# Reading a minibinder's interface with a YheU family protein

The surface this binder covers combines helix, strand and loop, with leucine and isoleucine side chains lying among polar groups. It belongs to a YheU family protein from a Gammaproteobacteria bacterium.

Target sequence: MSEKNTDTPPNNLIIPYTSLSDLALTGIIDEYISRDSSFQDGTLQVKRERVLQGLKNNDLLINYSVREQSTNIRTRLEMSEHL

Starting binder, 94 residues: DDPPLSPRDRRRIEVAIVALEIQFLAVVRRRLGASSPESVRLRRRIRRAFPSLRDGFRRSGRRSEFRRAVRRFLKDLPPGLPEAFARIVRRHLN

All structures and binding outcomes here are computed, and none has been tested experimentally. Each step makes one mutation in the incumbent, the best design so far.

## 1. Ala26 to Phe

What is Ala26 to Phe likely to do to binding? Likely very little, so the starting design remains the incumbent.

In binder helix 1, alanine rests against target Leu23 and Ala24, and the ring extends to Gly27 and Ile28. Binder Glu21 gains hydrogen bonds to target Tyr64 and Gln69, and binder Arg29 a salt bridge to target Glu31. Binder Ile22 loses target Leu20, perhaps offsetting these gains.

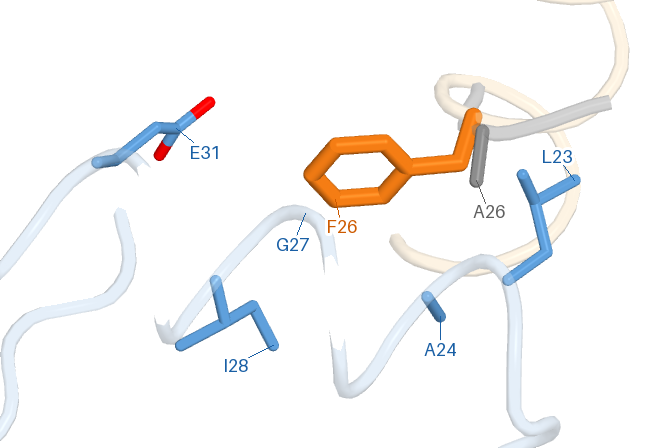
Ala26 to Phe near target Leu23, Ala24, Gly27, Ile28 and Glu31, with the old side chain gray, the new one orange and target residues blue. Each close-up shows one of several predicted models, with close polar atoms joined by dashes; the text follows the consensus of the predictions, so the two can differ.

## 2. Ala26 to Ile

Is predicted binding preserved, improved or reduced following Ala26 to Ile? It is greatly reduced, and the mutation is dropped.

Isoleucine touches the same target residues as alanine. The changes at binder Glu21 and Ile22 recur, so they hardly explain the drop. Branching close to the backbone may fit this tight helical site poorly.

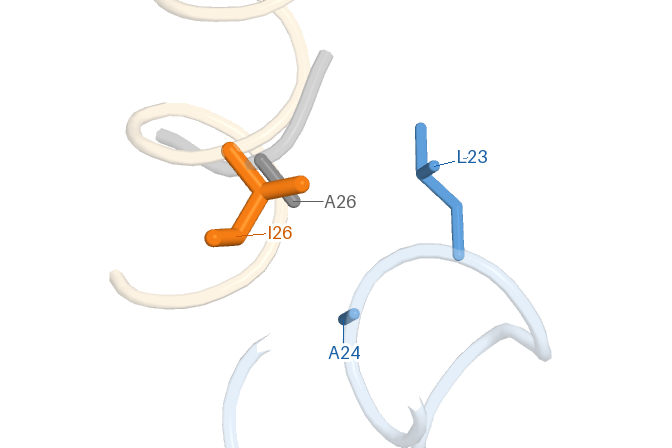
Ala26 to Ile beside target Leu23 and Ala24.

## 3. Val18 to Ile

With Val18 to Ile, does the modelled binder become less sticky? No, it is about equally sticky, and the incumbent stays.

This helix 1 valine meets target Ile15 and Tyr64. Isoleucine adds Leu13, and binder Glu21 hydrogen-bonds to target Tyr64, but extra hydrophobic surface here apparently brings no advantage.

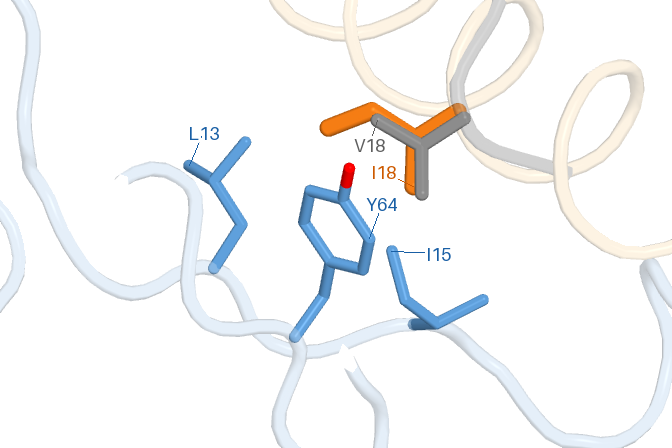
Val18 to Ile among target Leu13, Ile15 and Tyr64.

## 4. Glu14 to Trp

Does Glu14 to Trp impair predicted binding? Yes, and the mutation is discarded.

The helix 1 glutamate only grazes target Leu13, whereas tryptophan lies against target Pro9. Binder Val18 gains target Leu13 and Glu21's hydrogen bonds reappear, but binder Val15 loses target Ile15. The bulky ring may disturb that hydrophobic contact.

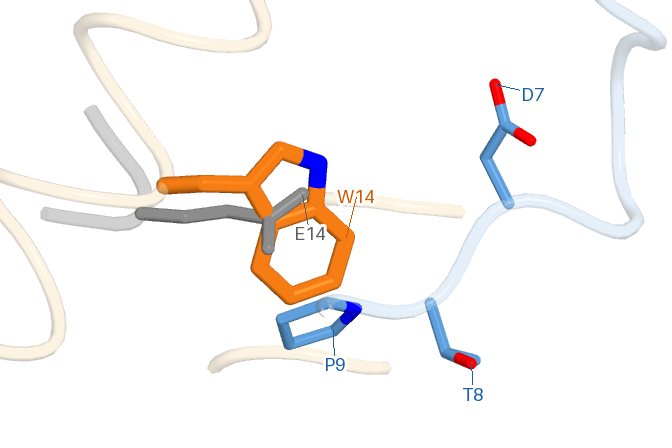
Glu14 to Trp near target Asp7, Thr8 and Pro9.

## 5. Arg11 to Asn

How would you characterise the predicted effect of Arg11 to Asn? It is roughly neutral, leaving the incumbent in place.

Arginine in helix 1 brushes target Leu13. With asparagine the binder docks differently, and this position meets target Ala24. The comparison therefore says little about local chemistry.

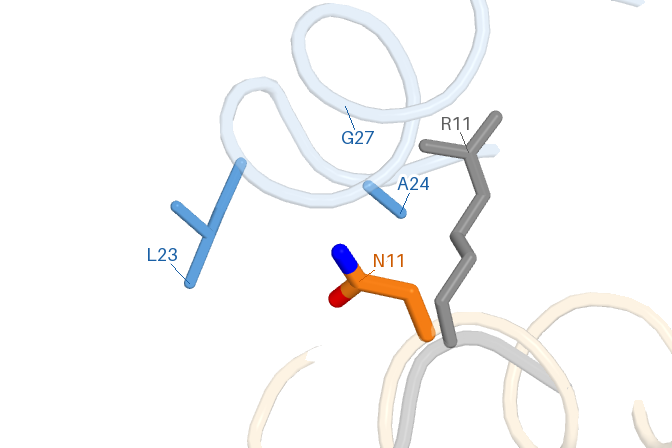
Arg11 to Asn near target Leu23, Ala24 and Gly27, with the old binder overlaid on the new pose.

## 6. Val18 to Ala

Is the Val18 to Ala variant predicted to bind worse than the incumbent? No, it is about equivalent, and is not kept.

The binder shifts to another pose, where alanine retains target Ile15 but loses Tyr64. Valine's bulk seems dispensable, though the shift clouds that reading.

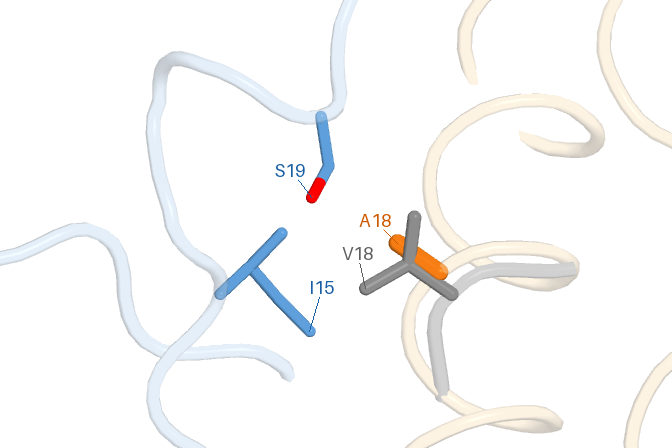
Val18 to Ala near target Ile15 and Ser19, with the old binder overlaid on the new pose.

## 7. Arg58 to Tyr

What is Arg58 to Tyr likely to do to binding? Likely almost nothing, so the incumbent holds.

In helix 2, arginine leans on target Pro9, while tyrosine also covers Asp7 and Thr8. Binder Val18 gains target Leu13, and Glu21's hydrogen bonds return. This target segment may be too flexible to reward wider coverage.

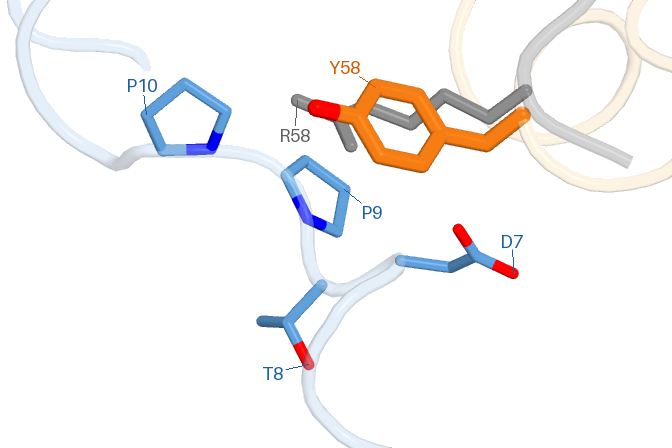
Arg58 to Tyr alongside target Asp7, Thr8, Pro9 and Pro10.

## 8. Glu21 to Gln

Is predicted binding preserved, improved or reduced after Glu21 to Gln? It is improved, and this variant becomes the incumbent.

The helix 1 glutamate only skims target Tyr64, whereas glutamine hydrogen-bonds to both Tyr64 and Gln69. Glutamate makes these bonds in earlier variants without benefit, so the advantage may lie in the neutral amide, which can both donate and accept without burying a charge.

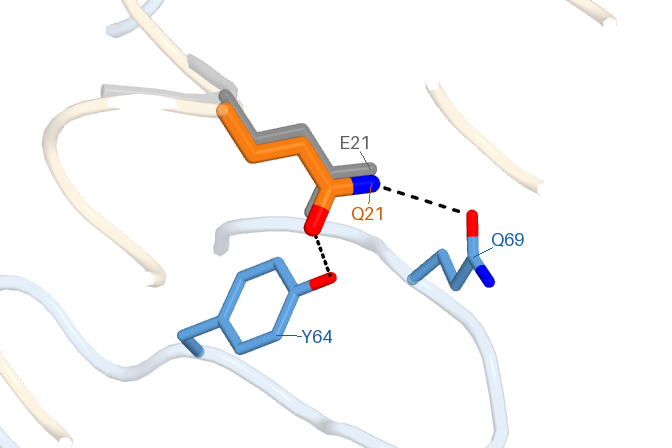
Glu21 to Gln beside target Tyr64 and Gln69.

## 9. Val18 to Ala, with Gln21 present

With Val18 to Ala now, does the modelled binder become less sticky? No, it becomes stickier, and the new incumbent carries both Ala18 and Gln21.

Alanine gives up target Ile15 but keeps Tyr64. In helix 2, binder Pro51 picks up target Gln69, and binder Arg58 hydrogen-bonds to the backbone of target Pro10. A smaller residue may let the binder settle closer, but given step 6, the benefit appears to depend on Gln21.

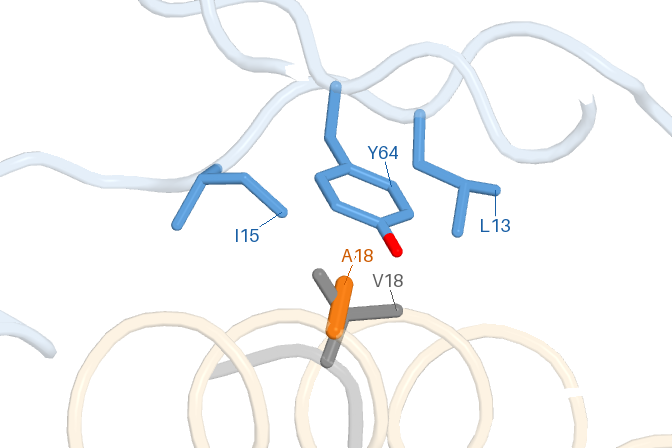
Val18 to Ala near target Leu13, Ile15 and Tyr64.

## 10. Ala26 to Phe, with Ala18 and Gln21 present

Does Ala26 to Phe impair predicted binding in this background? Yes, so Ala26 stays.

The binder docks differently, and position 26 trades target Leu23 and Ala24 for Thr8, Pro9 and Pro10. The ring tolerated in step 1 may no longer fit the incumbent's arrangement.

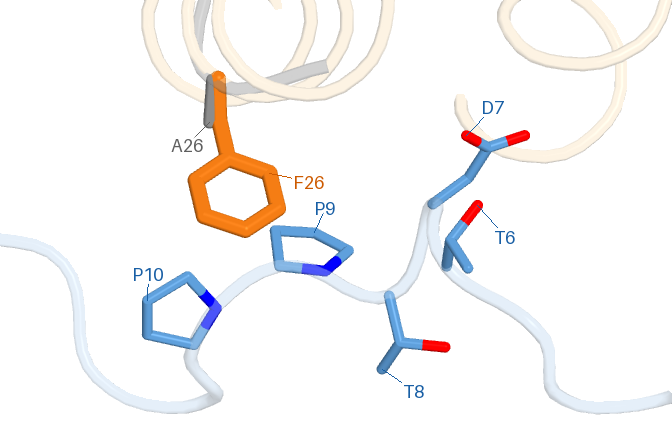
Ala26 to Phe near target Thr6 through Pro10, with the old binder overlaid on the new pose.

## 11. Ile22 to Tyr

How would you characterise the predicted effect of Ile22 to Tyr? It is strongly unfavourable, and the mutation is rejected.

In the incumbent, this helix 1 isoleucine nestles against target Tyr64 and Thr71. With tyrosine the pose changes, leaving only a glancing contact with target Ile14. The site probably lacks room for a long, polar-tipped ring.

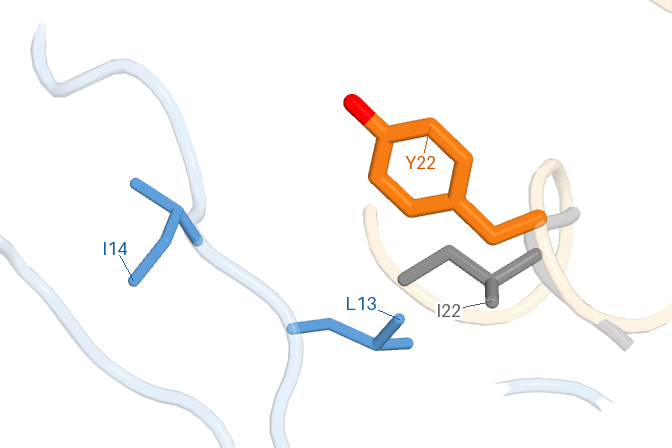
Ile22 to Tyr near target Leu13 and Ile14, with the old binder overlaid on the new pose.

## 12. Pro51 to Arg

Is the Pro51 to Arg variant predicted to bind worse than the incumbent? No, it is comparable, and Pro51 stays.

Arginine keeps the helix 2 proline's contact with target Gln69 and adds a hydrogen bond to it. Binder Arg54 also hydrogen-bonds to target Tyr64. These bonds may do little more than replace bonds to water.

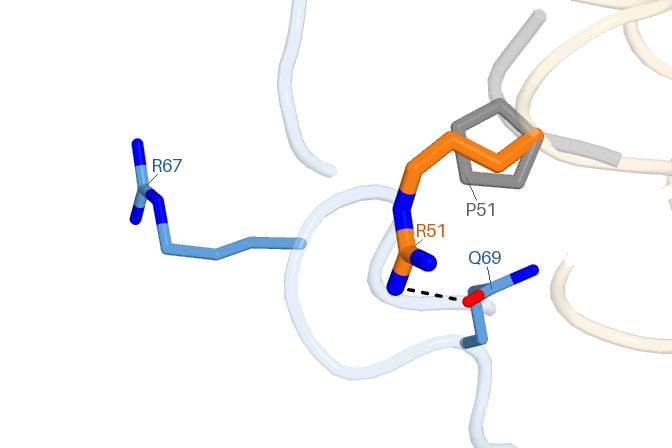
Pro51 to Arg near target Arg67 and Gln69.

## 13. Gln23 to Asn

What is Gln23 to Asn likely to do to binding? Likely little, so the incumbent stands.

This helix 1 glutamine touches target Leu20 and hydrogen-bonds to the backbone of target Ser21. Asparagine keeps both, adding bonds to the target's Ser19 backbone and Ser21 side chain. Either amide seems to suit this loop.

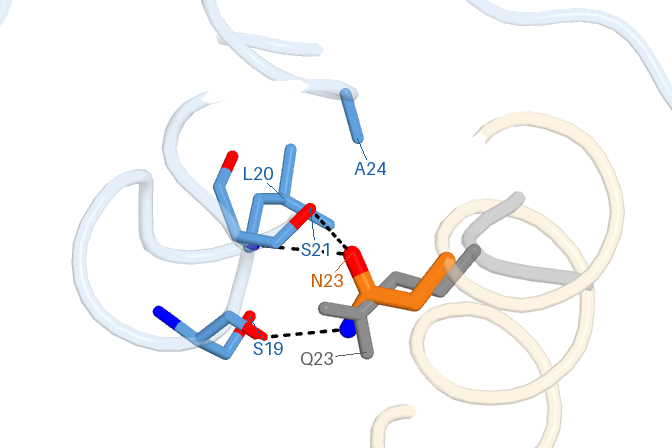
Gln23 to Asn beside target Ser19, Leu20, Ser21 and Ala24.

## 14. Asp9 to Glu

Is predicted binding preserved, improved or reduced following Asp9 to Glu? It is preserved, and the incumbent is unchanged.

Neither side chain at this helix 1 position makes lasting contact with the target, which probably explains the indifference.

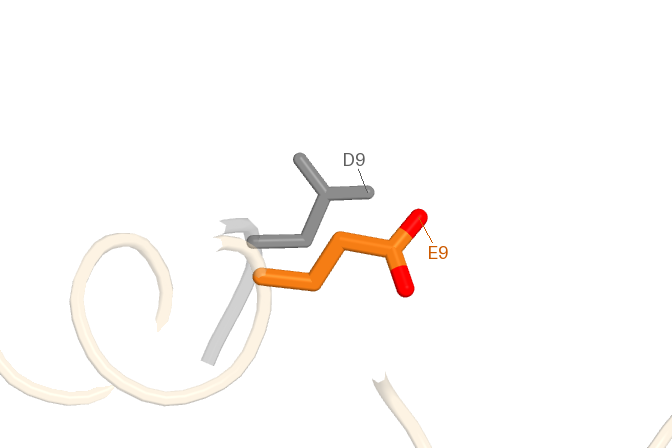
Asp9 to Glu, with no target residue close enough to draw.

## 15. Glu14 to Gln

With Glu14 to Gln, does the modelled binder become less sticky? No, it is much the same, and Glu14 stays.

Both residues only graze target Leu13, and binder Arg58 loses its backbone bond to target Pro10 at no evident cost. Unlike at position 21, the amide finds no hydrogen-bond partner.

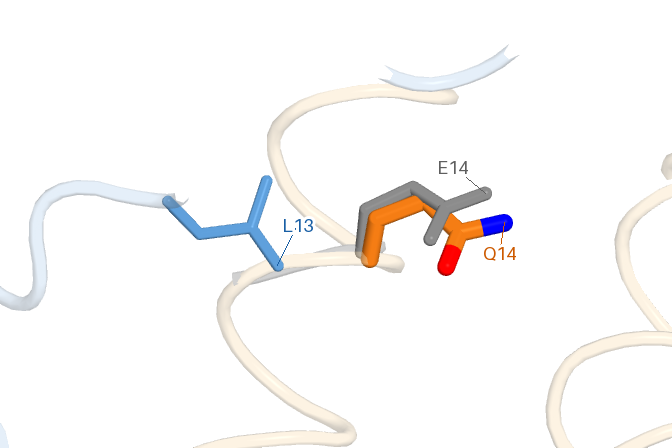
Glu14 to Gln near target Leu13.

## 16. Arg47 to Phe

Does Arg47 to Phe impair predicted binding? No, binding is left intact, but the mutation is not adopted.

This helix 2 position hydrogen-bonds to target Gln69 through its backbone, which may explain why the swap matters little. The ring and binder Gln21 both gain close contact with target Gln69, while binder Arg58 loses its bond to target Pro10.

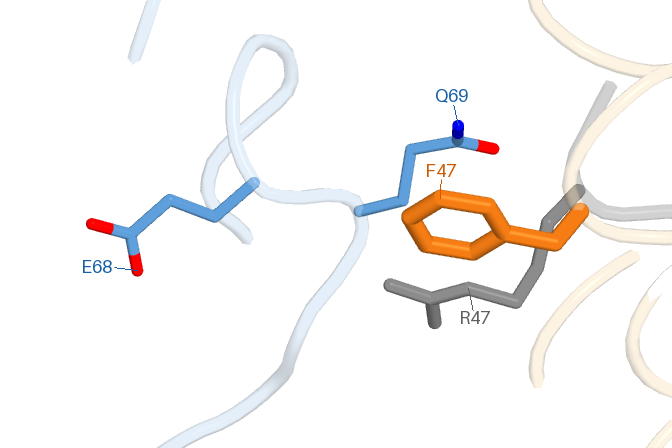
Arg47 to Phe beside target Glu68 and Gln69.

## What this target wants from a binder

The best design comes from step 9 and combines Glu21 to Gln with Val18 to Ala. It is predicted to bind better than the start, with a confidently modelled interface.

Final binder: DDPPLSPRDRRRIEVAIAALQIQFLAVVRRRLGASSPESVRLRRRIRRAFPSLRDGFRRSGRRSEFRRAVRRFLKDLPPGLPEAFARIVRRHLN

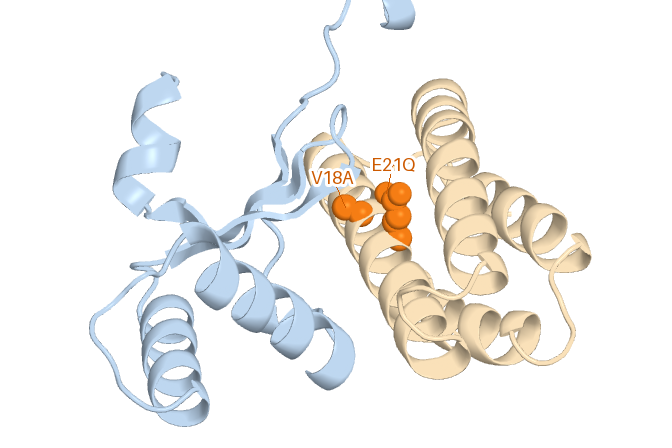
The final complex, with the target pale blue, the binder pale orange and side chains that differ from the start as orange spheres.

The predictions favour an interface carried by binder helix 1. Position 21 wants a neutral amide for target Tyr64 and Gln69, accompanied by a small alanine at 18. Binder Ile22 supplies aliphatic contact with target Tyr64 and Thr71, Val15 meets target Ile15, and compact Ala26 fits against target Leu23 and Ala24. Either amide at binder position 23 can bond to the target's Ser21 backbone.

Binder Arg30, Arg54 and His92 add contacts but are never varied, while positions 47, 51 and 58 each tolerate the substitution tried. The predictions argue against tyrosine at 22, tryptophan at 14 and isoleucine at 26, and against phenylalanine at 26 once Ala18 and Gln21 are present. Extra contacts alone are a poor guide to predicted binding on this surface.